# A minibinder on the loop of a glyoxalase-family protein

The surface that the binder covered was made of one side of a helix, a short strand and a long loop rich in glycine and proline. It belonged to a glyoxalase/fosfomycin resistance/dioxygenase domain-containing protein from Candidatus Pelagibacterales, and the binder was a 65-residue miniprotein. All the structures and binding effects we will look at were inferred by computation, and none was observed experimentally.

Here is the target: MKGFVMIGTNDLESSAKFYDKLLDIIGLKAIYSDNKRIGYAHRDEDDVEFYVTKPANGDVATCGNGTQVSFSTDSREKVNNFHKVGMDIGGKNEGLPGIRPSGGDVYYAYVRDLDGNKICAYTNSEI

And here is the starting binder: GRRFRYTFRIRADNGSSEVLTEIGPASYAAYRAFEKRATDVFDAFLAANPDADYQAEISFEYVDQ

Modelled complex:
């Protein structure tokens, strides 16, 4: 069964602008929007895989230590661009693009979003 | 041997570039230390080249002993 991930924000409008730009790099578009949350899916998909939301309890959104959301992509260039765009639009570096000894040939990059959520793009592709 | 050559490369479309390389232990601690130094170079590079388009990459490879 398909699933989705949901992360919290304290400023939905700013987060929408951030994720619209960031996720476009890796082929996701907003397909759901209301006053509480925005949902993203790959182009031509009907099911949201990633939500950004005001917290249901109305309290301040926090990020969980040890939590990350990771998006698979099909090229190292898309991982590089994800990191670059993330930095350009107000994100923070959390991990430079490249391979790690612990990850074999998998190519990663990490950014923190405007609320401090850790977001990863990665590919198994060698190109 | 259990040594890596760690490399960080960054190049901007304005012609600026930096390379950081180090041979060290094939260990989590050494990788973390190198990435920290690479991040310092990256941050300084962005500050010096605020409007340039760039490519940056961190990597490693085994070295023979």
């Amino acid at each position: 069964m398909k699933g989705f991930v949901m992360i919290g924000t304290n400023d939905l409008e700013s987060s929408a602008k951030f994720y619209d730009k960031l996720l476009d790099i890796i082929g996701l578009k907003a397909i759901y929007s209301d006053n509480k949350r925005i949902g993203y899916a790959h182009r031509d998909e009907d099911d949201v895989e990633f939500y950004v939301t005001k917290p249901a309890n109305g309290d301040v959104a926090t990020c969980g230590n040890g939590t990350q959301v990771s998006f698979s992509t099909d090229s190292r260039e898309k991982v590089n661009n994800f990191h670059k765009v993330g930095m350009d639009i107000g994100g923070k570096n959390e991990g430079l693009p490249g391979i790690r000894p612990s990850g074999g040939d998998v190519y990663y990059a990490y950014v923190r979003d405007l609320d401090g959520n850790k977001i990863c793009a990665y590919t198994n592709s060698e190109i | 041997g259990r040594r890596f050559r760690y490399t960080f490369r960054i190049r901007a479309d304005n012609g600026s570039s930096e390379v950081l390389t180090e041979i060290g232990p094939a260990s989590y601690a050494a990788y973390r230390a190198f990435e920290k130094r690479a991040t310092d170079v990256f941050d300084a590079f962005l500050a010096a080249n605020p409007d340039a388009d760039y490519q940056a990459e961190i990597s490693f490879e085994y070295v023979d002993q």

In each round, a script made one or two swaps in the template, the best design so far, and the result was compared with that template.

## The third strand and the first helix

We began with D53N and E57S together. The binder's D53, in a loop, formed a salt bridge with the target's K84, while E57, on the third strand, lay against the target's Y107. The pair ranked lower. N53 still touched K84 but had no charge to pair with it, S57 only grazed the target's P97 and Y107, and the binder's Y54 lost its backbone hydrogen bond to K84. Either swap could have been responsible.

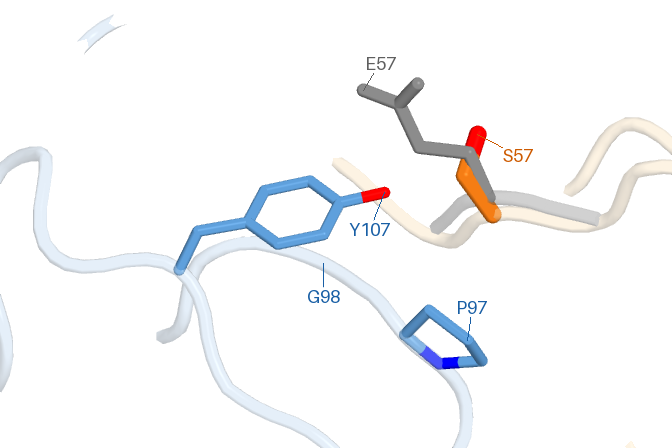
E57S beside target P97, G98 and Y107, with the old side chain in gray, the new one in orange and the target's residues in blue. Only one of the repeated predictions is pictured each time, with dashes for its possible hydrogen bonds; the text goes by what most predictions agree on, which may be fewer bonds.

Round two tried A38S on the first helix, where alanine just brushed the target's L96. The predicted effect was neutral. Serine brushed it too, so a small side chain apparently fitted with or without a hydroxyl.

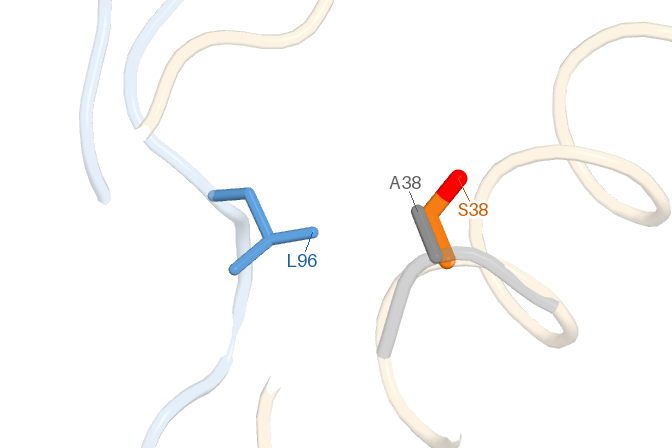
A38S next to target L96.

On the same helix came E35R with F42M. The glutamate hydrogen-bonded to the backbone of the target's L96 and formed a salt bridge with its R100, and the phenylalanine nestled among the target's H83, M87, N93 and L96. This design ranked far lower, and the model could no longer place it with confidence. A reversed charge and a missing ring were both plausible causes.

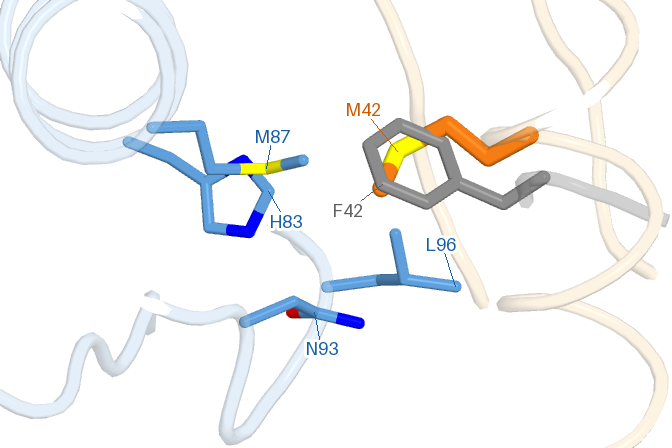
F42M among target H83, M87, N93 and L96.

Next was I58V, on the third strand. Isoleucine rested on the target's L96 and G98, while its backbone hydrogen-bonded to those of P97 and I99. The ranking hardly moved. Valine gave up G98 but kept L96 and the backbone pairing, which probably mattered more than an extra carbon.

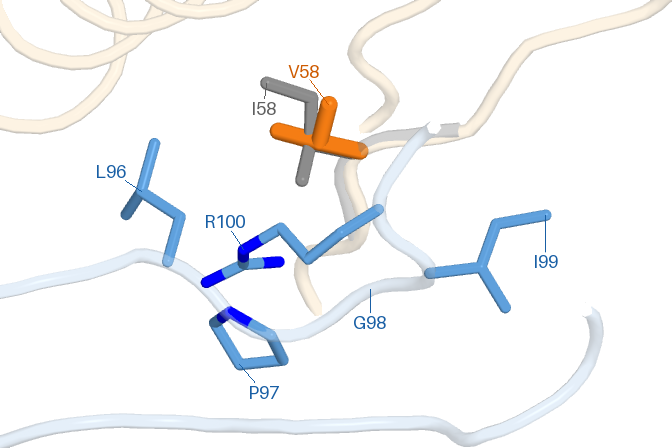
I58V along the target loop from L96 to R100.

Round five made F42L alone, replacing the ring that sat against the target's H83, M87, N93 and L96. Here the predicted effect was negative. Leucine barely reached H83, M87 and L96. The binder's E35 gained packing on L96 and its T39 a hydrogen bond to the target's N93, but the E35 salt bridge and the binder's I58 backbone bond to I99 disappeared. A smaller side chain seemingly let the interface shift.

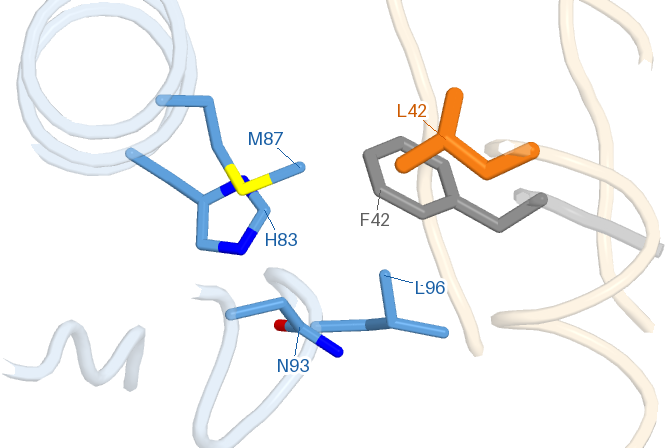
F42L facing target H83, M87, N93 and L96.

F42N then put an amide in place of that same ring. It ranked much lower, with no reliable bound arrangement. Asparagine is short and polar, presumably a poor match for a patch lined by methionine and leucine. The starting design remained the template.

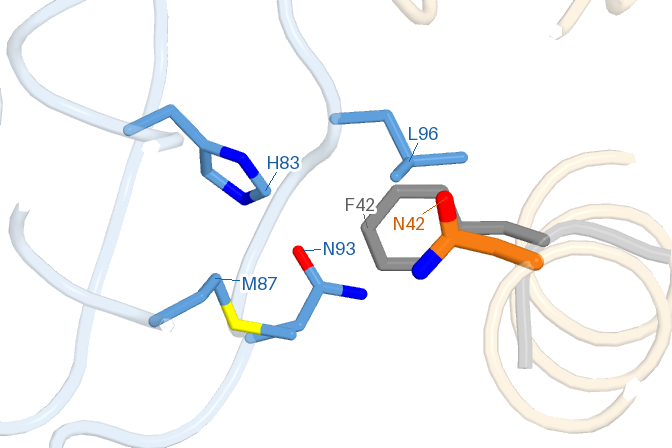
F42N with target H83, M87, N93 and L96.

## Around the target's R100 and P101

Round seven brought Y28D, on the first helix, where tyrosine had no consistent contact with the target. The predicted effect was positive, and this became the template. Aspartate only skimmed the target's S102, so the contacts did not explain the gain.

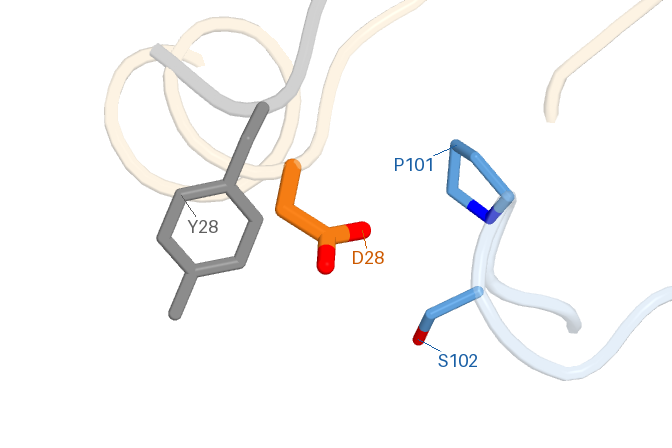
Y28D near target P101 and S102.

Then came F60Y on the third strand, whose ring lay across the target's I99, R100 and P101. This ranked higher and was carried forward. Tyrosine preserved that packing and added a hydrogen bond to the backbone of the target's G104. The likely lesson was that a hydroxyl could reach a polar partner at no cost to the ring's fit.

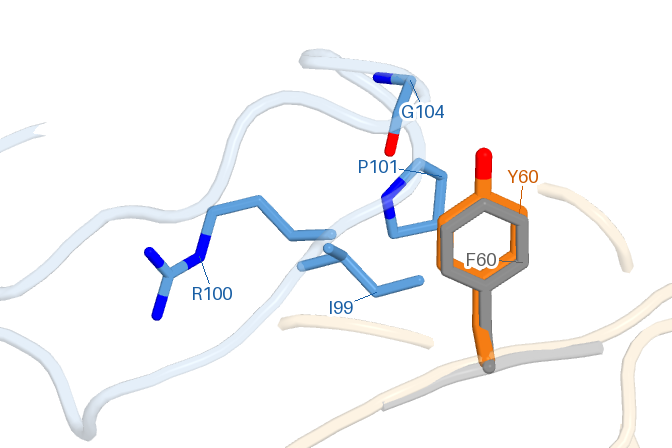
F60Y beside target I99, R100, P101 and G104.

Round nine combined Y31F and Y62E. In this template, the binder's Y31, on the first helix, leaned on the target's R100 and P101 and hydrogen-bonded to R100. Y62, on the third strand, made no lasting contact. Together they had a positive predicted effect, and both entered the template. F31 kept the packing without the hydrogen bond, and E62 stayed clear of the target. The hydroxyl thus looked dispensable, but neither swap could be credited alone.

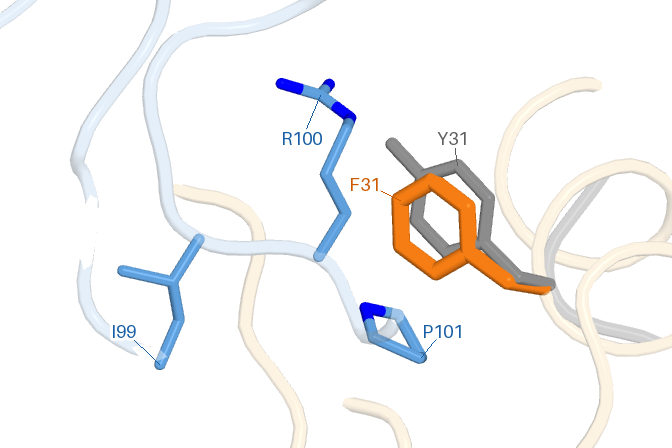
Y31F with target I99, R100 and P101.

## The sheet and helix along the target loop

F4A and A56G followed. The binder's F4, on the first strand, touched the target's P101, and A56, on the third, sat at the fringe of the target's N80, P97 and Y107. The design ranked lower. A4 lost P101, G56 only grazed P97, and the binder's Y60 lost its bond to G104. Glycine may have loosened the strand, although the two swaps were not separated.

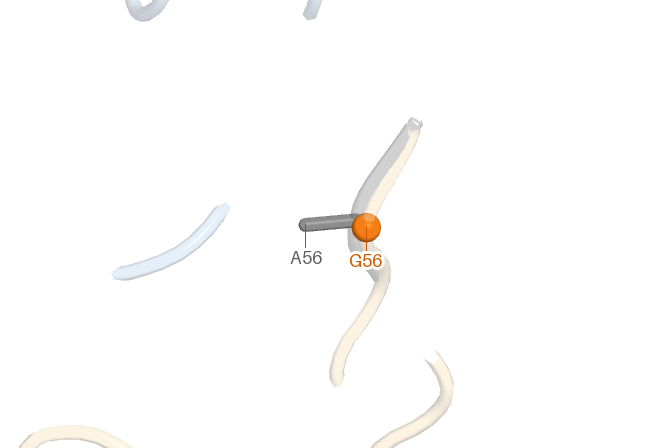
A56G, with no target residue near enough to be drawn.

Round eleven revisited I58V in the updated template, where isoleucine touched the target's L96 and paired by backbone with P97 and I99. The predicted effect was again neutral. Valine retained all of this and also met the target's G98. Either branched side chain seemed to suit the strand, and isoleucine stayed.

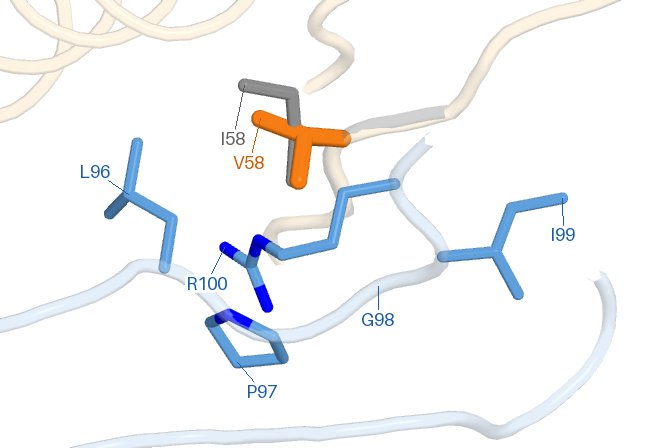
I58V beside target L96, P97, G98, I99 and R100.

Now E35R was tried by itself, replacing the glutamate that held the target's L96 backbone and R100. Its predicted effect was strongly negative. Arginine found no steady partner. Although the binder's F42 picked up the target's N93, its Y54 and Y60 lost their bonds to K84 and G104. A positive charge facing R100 was probably repelled, disturbing contacts well beyond its own.

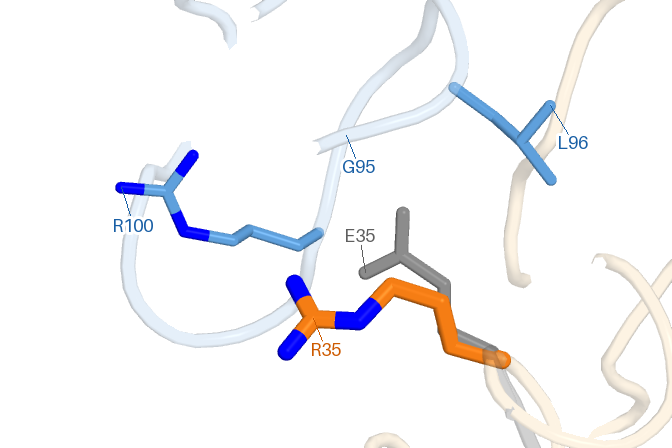
E35R near target G95, L96 and R100.

Round thirteen paired A56V with E57V. Alanine had lightly touched the target's N80, P97 and Y107, and glutamate had rested on Y107. The result ranked level with the template and was set aside. V56 settled against P97 and V57 against Y107, suggesting that this contact did not require a charge.

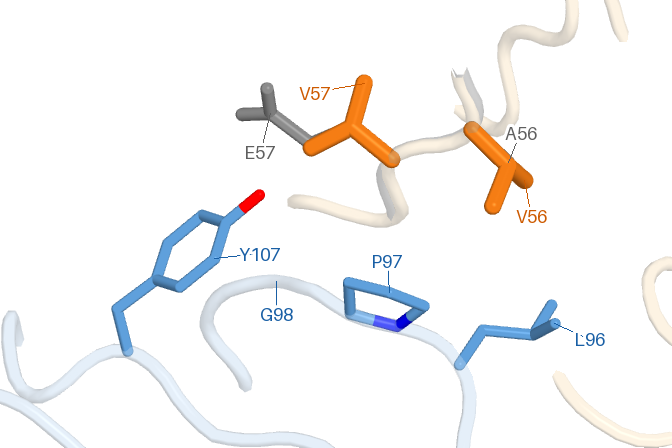
E57V and A56V with target L96, P97, G98 and Y107.

With F4V, the binder's first-strand ring on the target's P101 was replaced on its own. There was no appreciable change in rank. Valine made no steady contact, but the binder's A26 moved onto P101 and its I58 onto G98, perhaps compensating. This hinted that losing the ring was not enough to explain round ten.

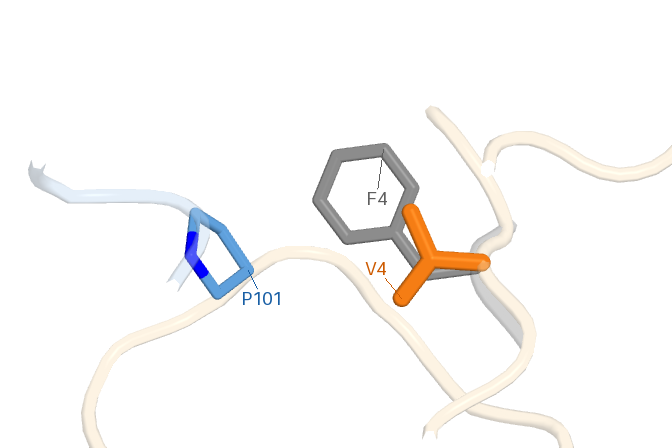
F4V near target P101.

## Toward the target's helix and L96

Round fifteen made A38I and L46Y on the binder's first helix, where the old residues barely met the target's L96 and M87, respectively. The pair ranked far lower. Yet I38 packed against L96, and Y46 lay on M87 and hydrogen-bonded to its backbone and to the target's D88. The binder's F42 and D53 also gained packing, on N93 and K84, while its Y54 and Y60 lost their bonds to K84 and G104. Added bulk at either position may have pushed the binder out of register.

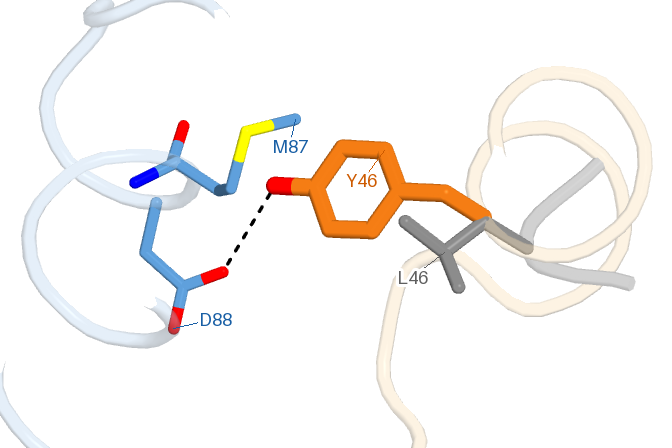
L46Y beside target M87 and D88.

We then had F8M with Q55S. The binder's F8, on the first strand, rested on the target's L96, and Q55, on the third, skimmed the target's N80 and K84. The predicted effect was negative. M8 still reached L96, but S55 lost touch. The binder's F42 gained N93, while its E35 and Y60 lost their hydrogen bonds to the target backbone. Those losses might explain the drop, whichever swap caused them.

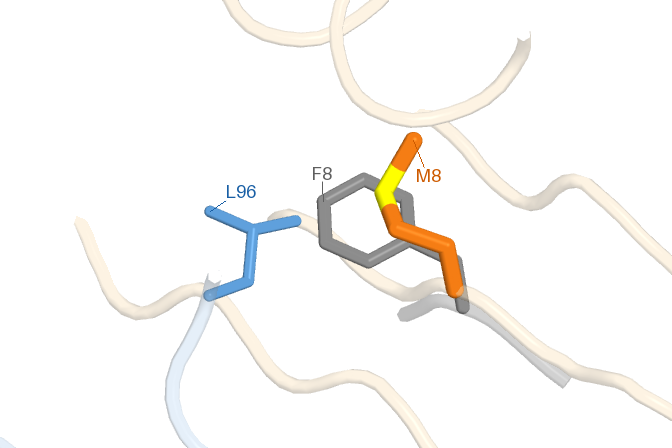
F8M against target L96.

Round seventeen tested Y54R on the third strand, where tyrosine lay against the target's K84 and bonded to it through the backbone. It ranked about the same and was not kept. Arginine exchanged those contacts for a salt bridge with the target's D88, apparently an even trade.

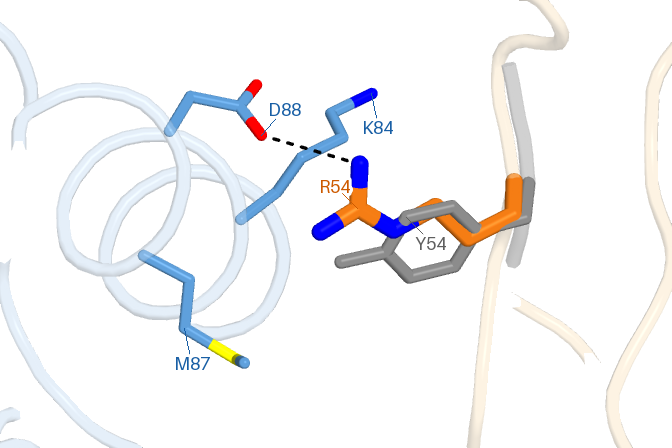
Y54R near target K84, M87 and D88.

E35D and Y54H came next, altering the binder's glutamate at the target's L96 and R100 and its tyrosine at K84. This combination ranked lower. H54 kept tyrosine's contacts, whereas D35 lost the hydrogen bond and salt bridge and merely brushed L96. Aspartate's shorter reach was the likelier cause, though it was not tested alone.

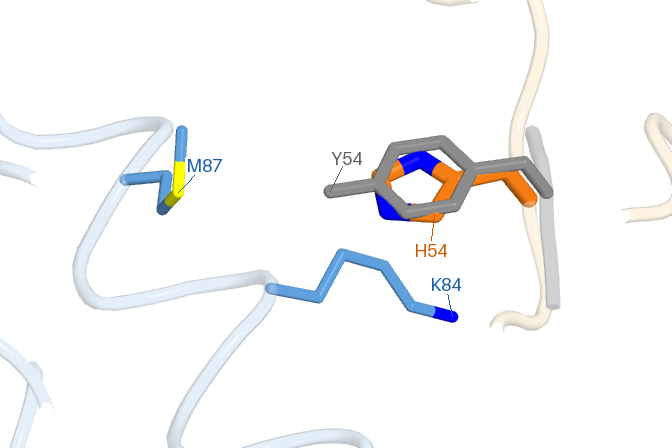
Y54H beside target K84 and M87.

## The interface as a whole

The best design came from round nine. It carried Y28D, Y31F, F60Y and Y62E, ranked far higher than the start, and had a confidently predicted interface.

Its sequence was: GRRFRYTFRIRADNGSSEVLTEIGPASDAAFRAFEKRATDVFDAFLAANPDADYQAEISYEEVDQ

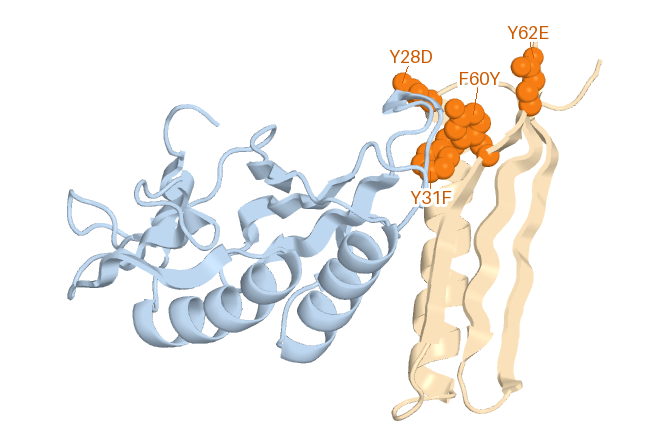
The whole final complex, with the target in pale blue, the binder in pale orange and the side chains that differ from the start as orange spheres.

So what did this target want? The predictions favored a binder strand paired with the backbone of the target's P97 and I99, with isoleucine or valine at binder position 58. They favored tyrosine at 60, covering the target's I99 to P101 and bonding to G104, and a glutamate at 35 that reached both the L96 backbone and R100. Phenylalanine was the preferred residue at 42, against the target's H83, M87 and L96. The best design also kept rings at 8 and 31, on the target's L96 and P101, and D53 opposite the target's K84, though those positions were only changed in pairs. Aspartate was preferred to tyrosine at 28, for unclear reasons.

Binder positions 4, 54, 56 and 57 tolerated some variation. The predictions argued against arginine at 35, smaller or polar residues at 42, and enlarging 38 and 46 together. Extra contacts were no guarantee of better predicted binding when the existing hydrogen bonds were lost in exchange.